# Fitting a nanobody to a charged helix on a DUF1330 protein

How do you grip a helix whose small, nonpolar side chains sit among long, charged ones? Burying the nonpolar patches is favorable, but covering a charge strips away its water, and that cost has to be repaid. This is the problem facing a nanobody (VHH) at a site on a DUF1330 domain-containing protein from Pseudomonadota.

The target sequence: MTAFYIGQHEIDDEAAFADYLKQTRPFIEKHGGRYLTKAGTHEMLEGPRPSRVVVVEFPSKRAIKDWYNDPGYRPLIAKRHAAARSVMIAVEGQ

The starting nanobody: QVQLQESGGGLVQAGGSLRLSCAASGSTFIILAFGWYRQAPGKEREFVAAITRDGDAIYADSVKGRFTISRDNAKNTVYLQMNSLKPEDTAVYYCAVRLLGPGQRLYWGQGTQVTVSS

Modelled complex:
Amino acid sequence: MTAFYIGQHEIDDEAAFADYLKQTRPFIEKHGGRYLTKAGTHEMLEGPRPSRVVVVEFPSKRAIKDWYNDPGYRPLIAKRHAAARSVMIAVEGQ
Amino acid sequence: QVQLQESGGGLVQAGGSLRLSCAASGSTFIILAFGWYRQAPGKEREFVAAITRDGDAIYADSVKGRFTISRDNAKNTVYLQMNSLKPEDTAVYYCAVRLLGPGQRLYWGQGTQVTVSS
Repeated sequence: MTAFYIGQHEIDDEAAFADYLKQTRPFIEKHGGRYLTKAGTHEMLEGPRPSRVVVVEFPSKRAIKDWYNDPGYRPLIAKRHAAARSVMIAVEGQ
Repeated sequence: QVQLQESGGGLVQAGGSLRLSCAASGSTFIILAFGWYRQAPGKEREFVAAITRDGDAIYADSVKGRFTISRDNAKNTVYLQMNSLKPEDTAVYYCAVRLLGPGQRLYWGQGTQVTVSS
């Protein structure tokens, strides 16, 4: 069952966060992730506005967890925390 | 609420070493990551290093191989071992913590001055 990673970020350090995204992309792709949304195009219907919204389709929720726990990705989590406040969600598709 | 106490700054000759410490204290909290930033006169604050709760660390390119970040989870303390210091490393160094919880608040220390003489 396909699954979706949804990331919402409030960026405190734009340069560090941009670097985080660049280095993170190969790990997402390694685990079968495909980016579904165009960066910077989100519009708020209600609620507080995040700086960045990312939606990525994965083959399964397990694949999302395998990406998150990849030893090569793990150090990038430190940079993300230094650069942004994040809400990161894994949800199953239909 | 968390309070951060930095120490270990000072004056050192180029090629020398310093070890910075930052202890987090306060009410019950979970730290997602510790970070070190620095700000030189007339420059923007820049990322130096960060470490997750599990010990996974990352560094700015300008300090890789010279600086080592580590943490002692029992003491809620982060360290920055700075070796092979250069005049370009002169800055106020700030400890920061990202907490687990609503808003994932980022807390900053007061900073500690590091001066590297040529």

Residues are numbered sequentially along each chain, without an antibody numbering scheme. Every structure and every effect on binding here is computed, not measured.

The site centers on the target helix from Arg74 to Ala83, with the following strand and a loop carrying Asp12. The binder's CDR2 lies along the helix, while CDR3 reaches its end and the strand. Each round mutates the template, meaning the best design so far.

## 1. Ala50→Leu and Asp56→Glu

Here Ala50→Leu with Asp56→Glu sharply lowers predicted binding. In the template, the binder's Ala50 rests against target Ala78, and Asp56 forms a salt bridge with target Arg74. The variant has no reliable docked position. Leucine may crowd the helix, or the longer glutamate may misplace its charge. The template stays.

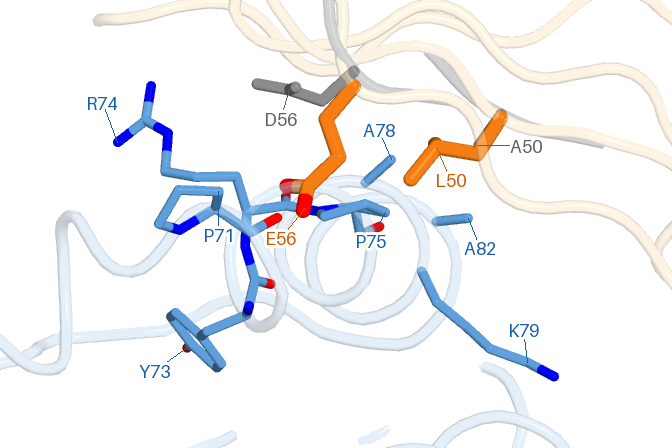
Ala50→Leu and Asp56→Glu overlaid on the earlier pose near target Arg74 and Ala78, with old side chains gray, new ones orange and target residues blue. Throughout, dashed lines are the polar contacts of just the one model drawn; the text follows the consensus of the predictions, so the two can differ.

## 2. Leu32→Tyr and Asp56→Glu

Put simply, Leu32→Tyr with Asp56→Glu is predicted to make the binder stick far less tightly. Leu32 in CDR1 touches target His81, where tyrosine would need more room, and no convincing complex emerges. Glu56 appears in both setbacks, which makes it a suspect without isolating it. Neither mutation is kept.

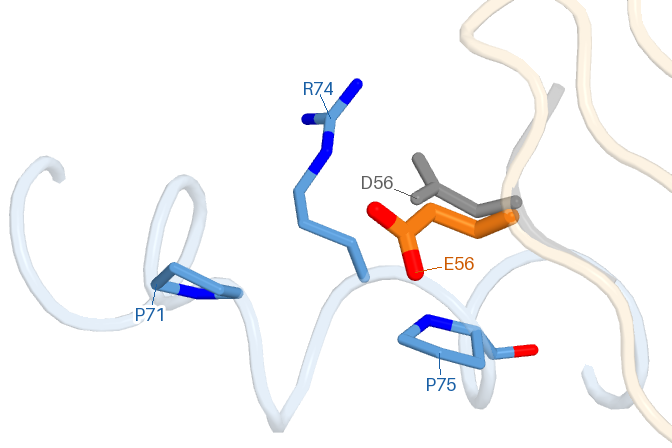
Asp56→Glu overlaid on the earlier pose beside target Pro71, Arg74 and Pro75.

## 3. Asp54→Thr and Arg98→Phe

Modelled binding strength for the Asp54→Thr, Arg98→Phe variant seems far lower than for the template, and its placement is uncertain. The binder's Asp54 pairs with target Arg74. Arg98 in CDR3 forms a salt bridge with target Asp12, hydrogen bonds to the backbone of His81 and Ala84, and lies against those two residues and Arg85. Neither replacement can form a salt bridge, and both are dropped.

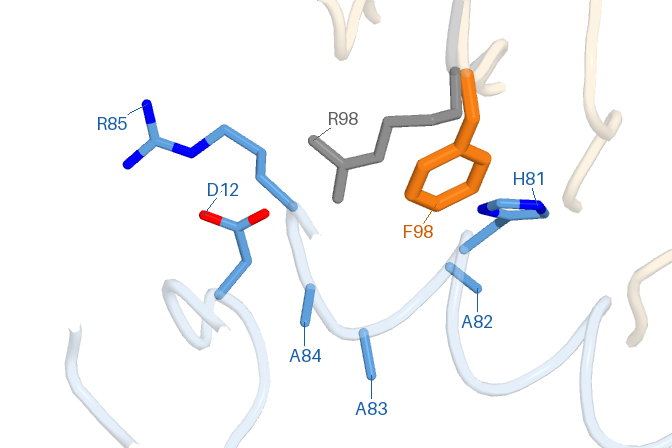
Arg98→Phe overlaid on the earlier pose among target Asp12, His81, Ala84 and Arg85.

## 4. Leu32→Val and Asp54→Ser

The binder is altered by Leu32→Val and Asp54→Ser, and its predicted grip loosens greatly. Valine has less reach toward target His81, and serine offers target Arg74 no countercharge. Without a dependable model of the complex, we cannot tell whether either difference is the cause. The template is unchanged.

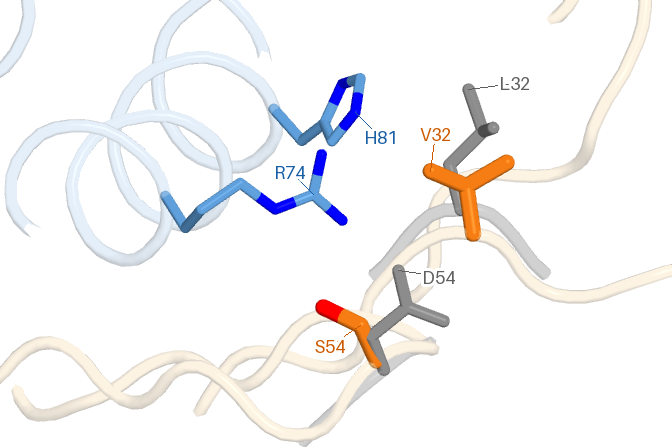
Leu32→Val and Asp54→Ser overlaid on the earlier pose near target His81 and Arg74.

## 5. Ile58→Pro and Arg98→Gln

If the binder undergoes Ile58→Pro and Arg98→Gln, the complex is expected to form much less readily. Ile58 in CDR2 covers target Pro75, Leu76, Ala78 and Lys79, and proline could distort the backbone there. Glutamine can donate hydrogen bonds but has no charge for target Asp12. The variant finds no settled position and is discarded.

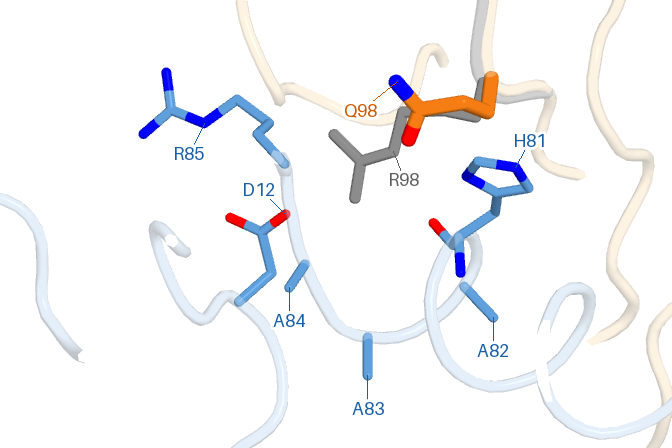
Arg98→Gln overlaid on the earlier pose near target Asp12, His81 and Ala84.

## 6. Ile58→Arg and Arg98→Tyr

Once Ile58→Arg and Arg98→Tyr are introduced, the binder is predicted to bind far more loosely, with no trustworthy docking. Arginine at 58 would bring a positive charge toward target Lys79, while tyrosine at 98 gives up the pairing with target Asp12. Both are plausible electrostatic penalties, and the template stands.

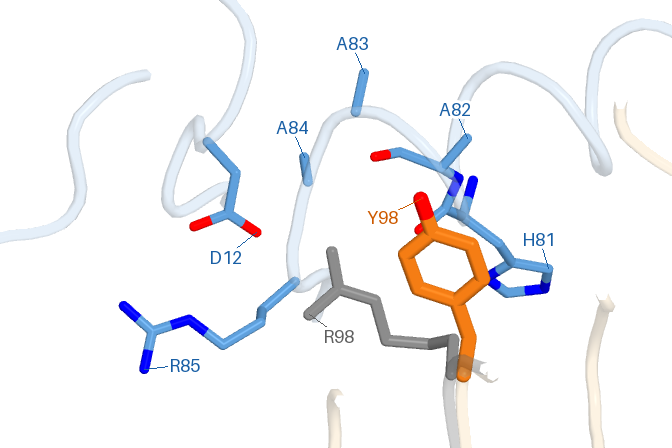
Arg98→Tyr overlaid on the earlier pose near target Asp12, His81 and Arg85.

## 7. Ile58→Pro and Leu106→Gly

Here Ile58→Pro with Leu106→Gly lowers computed binding steeply and leaves the pose unresolved. Leu106 in CDR3 only grazes target Asp12, so losing Ile58's broad contact with the helix looks the likelier cause, although glycine could also make CDR3 floppier. Neither carries forward.

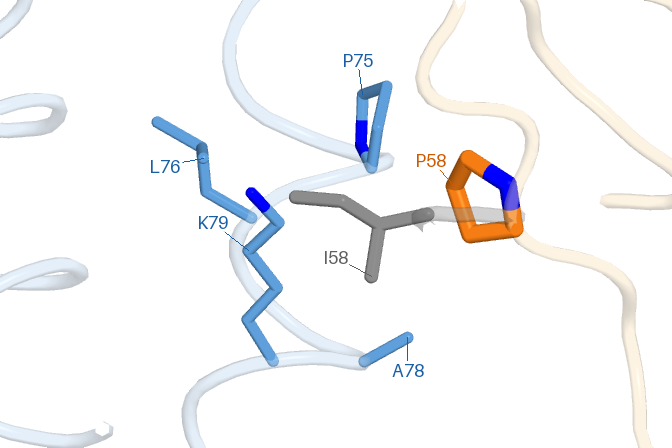
Ile58→Pro beside target Pro75, Leu76, Ala78 and Lys79.

## 8. Leu32→Thr and Ile58→Phe

Put simply, Leu32→Thr with Ile58→Phe is expected to make the binder stick much less tightly. Threonine puts a shorter, polar group by target His81, and phenylalanine puts a rigid ring against the helix. No credible complex results, hinting that being hydrophobic is not enough at 58. The starting design remains the template.

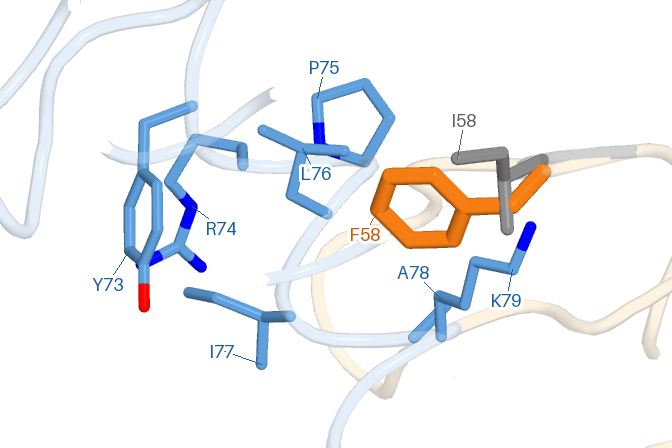
Ile58→Phe overlaid on the earlier pose along target Pro75, Leu76, Ala78 and Lys79.

## 9. Thr52→Met and Arg98→Asp

Predicted binding strength for the Thr52→Met, Arg98→Asp variant seems far below the template's, and the binder cannot be placed with confidence. Thr52 in CDR2 sits against target Ile77 and Ala78, where methionine may be too long. Aspartate at 98 would face target Asp12 with a like charge. Both are set aside.

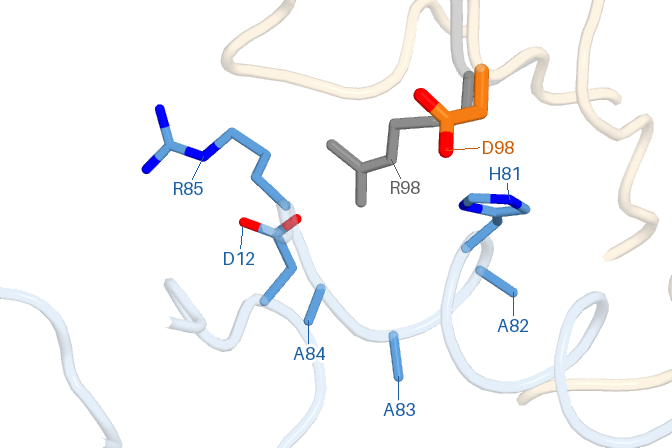
Arg98→Asp overlaid on the earlier pose near target Asp12, Ala84 and Arg85.

## 10. Asp54→Glu and Ile58→Asp

The binder is altered by Asp54→Glu and Ile58→Asp, and its modelled grip tightens. Asp58 gives up isoleucine's packing on target Leu76 and Ala78, but stays against Pro75 and Lys79 and adds a salt bridge to that lysine. Glu54 merely brushes target Arg74, so the old salt bridge from 54 is dispensable in this setting. Pairing with Lys79 is the likely gain, though the mutations are not separated. This becomes the template.

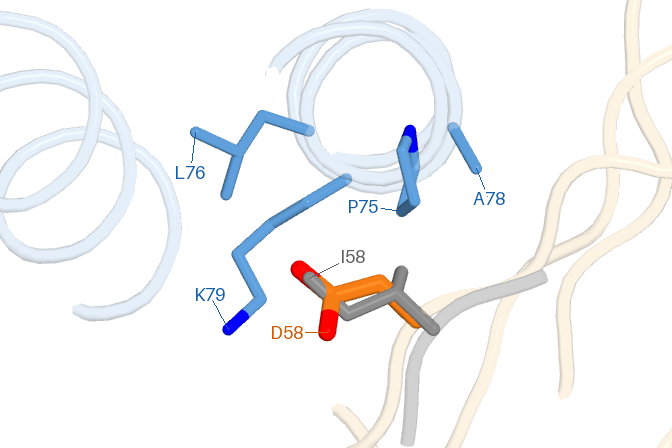
Ile58→Asp beside target Pro75, Leu76, Ala78 and Lys79.

## 11. Asp58→Trp and Gln104→Val

If the binder undergoes Asp58→Trp and Gln104→Val, the complex is predicted to form far less readily. Tryptophan replaces the partner of target Lys79 with a bulky neutral ring. Gln104 lies against target Arg85 and hydrogen bonds to the Ser86 backbone, and valine has no polar side chain to offer that strand. The docking is unreliable, and the round 10 template stays.

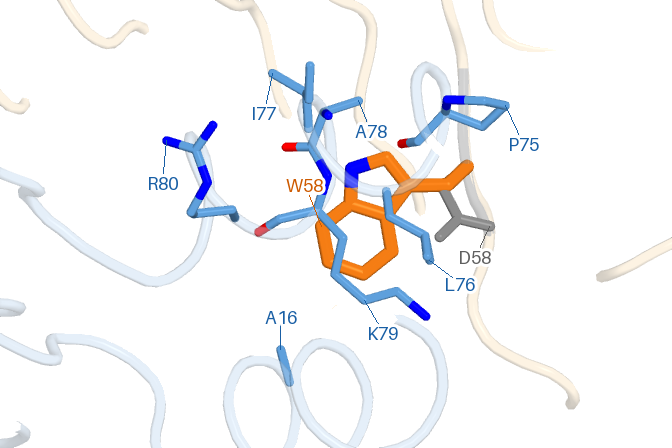
Asp58→Trp overlaid on the earlier pose near target Pro75, Ala78 and Lys79.

## 12. Gly103→Asp and Leu106→Lys

Once Gly103→Asp and Leu106→Lys are introduced, the binder is predicted to bind more tightly. Where leucine hardly reached target Asp12, Lys106 forms a salt bridge with it and hydrogen bonds to the backbone of target Ala82. Carbonyls at the end of a helix suit a positive donor. Asp103, like the glycine before it, only skims target Arg85, so the contacts point to lysine as the probable contributor. Both join the template.

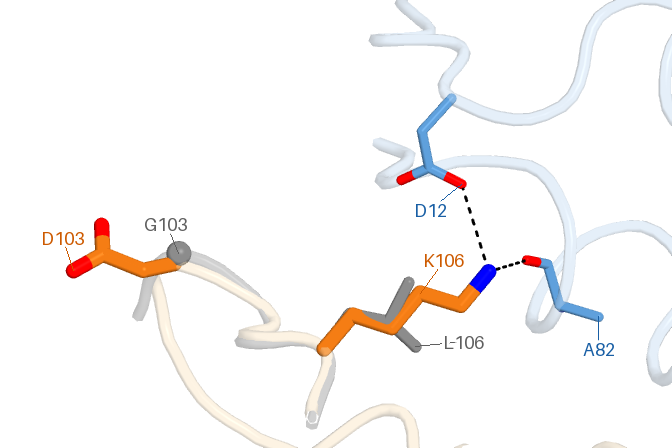
Leu106→Lys and Gly103→Asp, shown with target Asp12 and Ala82.

## 13. Leu32→Gly and Ala33→Thr

Here Leu32→Gly with Ala33→Thr raises predicted binding. Gly32 lets go of target His81, but Thr33 keeps alanine's contact with that histidine, adds a hydrogen bond to it and reaches target Ala78. The binder's Arg98 and Leu100 also gain packing on His81, while its Tyr37 loses a hydrogen bond to target Asp13. Removing leucine may let the neighbors close in, with threonine supplying both a hydroxyl and a methyl. The pair is carried forward.

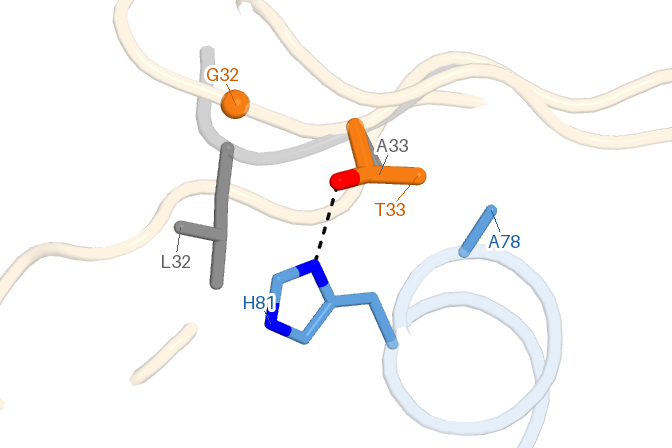
Ala33→Thr and Leu32→Gly beside target Ala78 and His81.

## 14. Arg98→Lys and Asp103→Pro

Put simply, Arg98→Lys with Asp103→Pro is computed to make the binder stick far less tightly, leaving no well-defined complex. Lysine keeps the charge but lacks arginine's broad guanidinium group, which can engage target Asp12 and the His81 and Ala84 backbone together. Asp103 makes little contact, yet proline could reshape CDR3, so the blame is uncertain. The template holds.

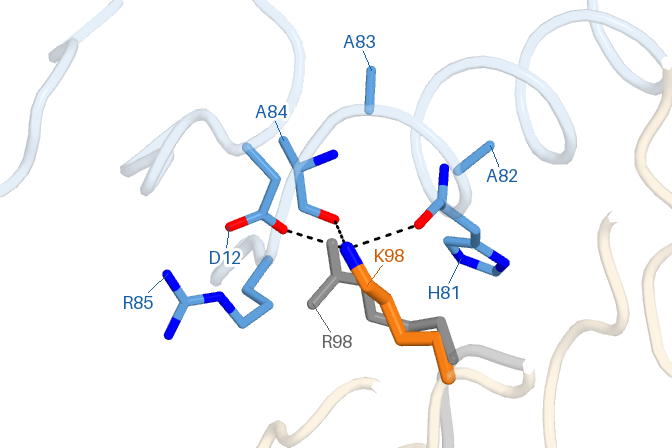
Arg98→Lys among target Asp12, His81, Ala84 and Arg85.

## 15. Ala57→Gly and Arg98→Ser

Computed binding strength for the Ala57→Gly, Arg98→Ser variant seems much lower than for the template. Of arginine's network, Ser98 retains only a hydrogen bond to the backbone of target His81. The binder's Lys106 also loses its salt bridge, leaving target Asp12 without either partner. Position 57 merely goes from grazing target Pro75 and Ala78 to grazing Pro75, so losing arginine probably dominates. Neither is kept.

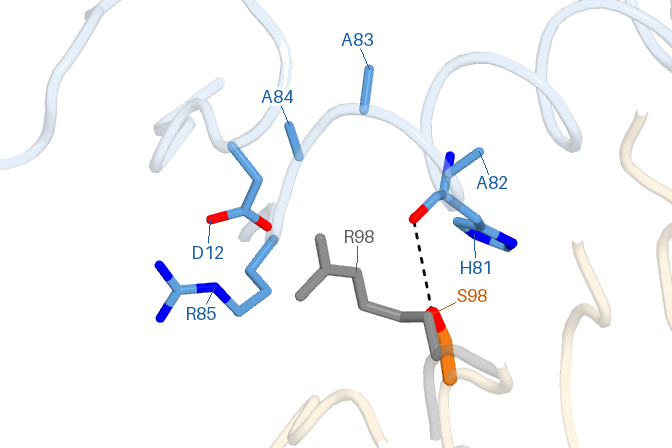
Arg98→Ser near target Asp12, His81 and Ala84.

## 16. Ala57→Leu and Asp58→Gly

The binder is altered by Ala57→Leu and Asp58→Gly, and its expected grip loosens. Leu57 stays as peripheral as alanine, while Gly58 loses the salt bridge to target Lys79 and scarcely meets the helix. Elsewhere, the binder's Thr33 leaves target Ala78, Phe47 leaves Ala16 and Lys106 parts from Asp12. This suggests that Asp58 helps seat the whole binder. The template is retained.

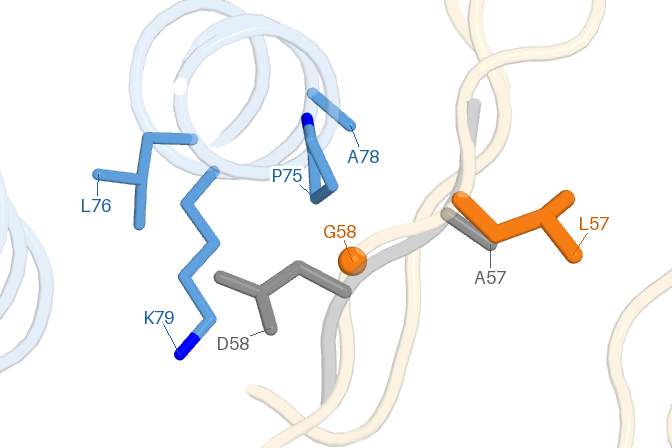
Asp58→Gly and Ala57→Leu along target Pro75, Ala78 and Lys79.

## 17. Thr52→Tyr and Asp56→Tyr

If the binder undergoes Thr52→Tyr and Asp56→Tyr, the modelled complex forms much less readily and has no clear geometry. A large ring replaces the compact threonine against target Ile77 and Ala78, and another removes the charge paired with target Arg74. Crowding, lost charge or both could be responsible. The template stays.

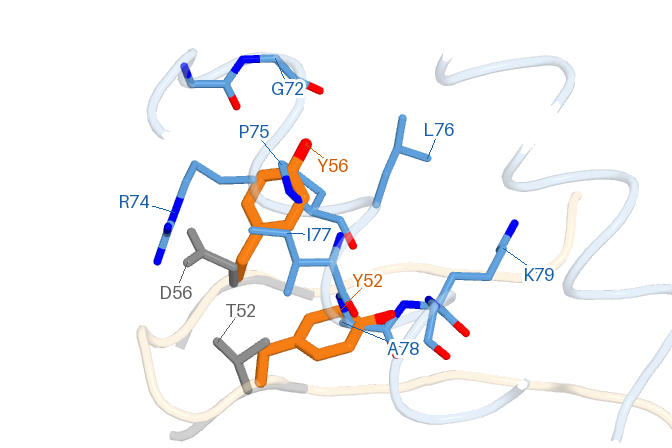
Thr52→Tyr and Asp56→Tyr overlaid on the earlier pose near target Arg74, Ile77 and Ala78.

## 18. Thr33→Val and Gly101→Ser

Once Thr33→Val and Gly101→Ser are introduced, the binder is expected to bind more loosely. Val33 touches target His81 and Ala82 but loses the hydrogen bond and the Ala78 contact. The binder's Arg98 and Leu100 stop packing on His81, and Arg98 also on target Arg85. Position 101 has no lasting target contact either way. Since valine nearly matches threonine in shape, the missing hydroxyl is the likely explanation. Both are dropped.

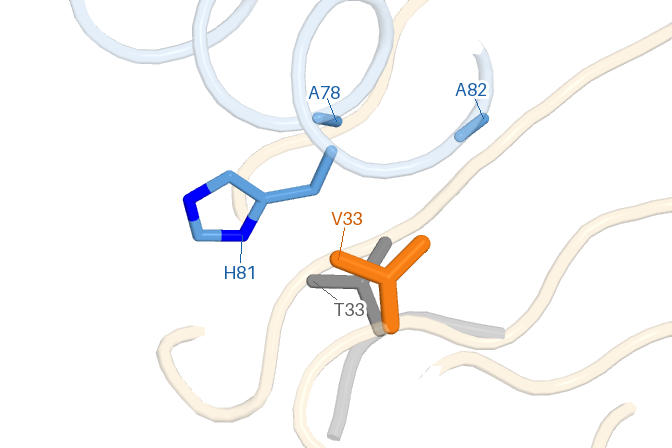
Thr33→Val beside target Ala78, His81 and Ala82.

## What this target wants from a binder

The best design is the round 13 template, carrying Leu32→Gly, Ala33→Thr, Asp54→Glu, Ile58→Asp, Gly103→Asp and Leu106→Lys. It is predicted to bind far better than the start, with a confidently modelled interface.

Its sequence: QVQLQESGGGLVQAGGSLRLSCAASGSTFIIGTFGWYRQAPGKEREFVAAITREGDADYADSVKGRFTISRDNAKNTVYLQMNSLKPEDTAVYYCAVRLLGPDQRKYWGQGTQVTVSS

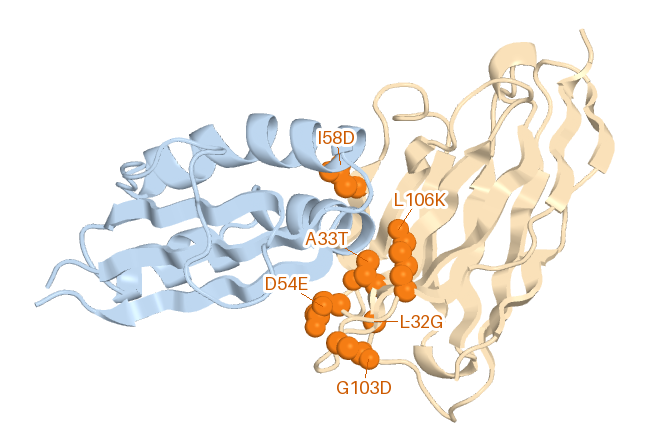
The final complex, with the target pale blue, the binder pale orange and side chains that differ from the start as orange spheres.

The predictions favor matching the site's charges: aspartates at binder positions 56 and 58 for target Arg74 and Lys79, and Arg98 and Lys106 for target Asp12 and the backbone at the helix's end. Every variant replacing Arg98 fares far worse, even with lysine, although each carries a second mutation.

Between these charges, the models favor compact side chains. The binder's Ala50 and Thr52 fit against target Ala78, and Thr33, next to Gly32, hydrogen bonds to target His81, with Leu100 packing alongside. Around them, framework Phe47 covers target Ala16, Lys79 and Ala82, while Tyr37 and Gln104 hydrogen bond to the backbone of target Ala82 and Ser86.

The predictions argue against extra bulk at binder positions 50, 52 and 56, against aromatics, proline, glycine or arginine at 58, and against losing the hydroxyl at 33. All of these are inferences from paired mutations, so the combination is better supported than any single choice.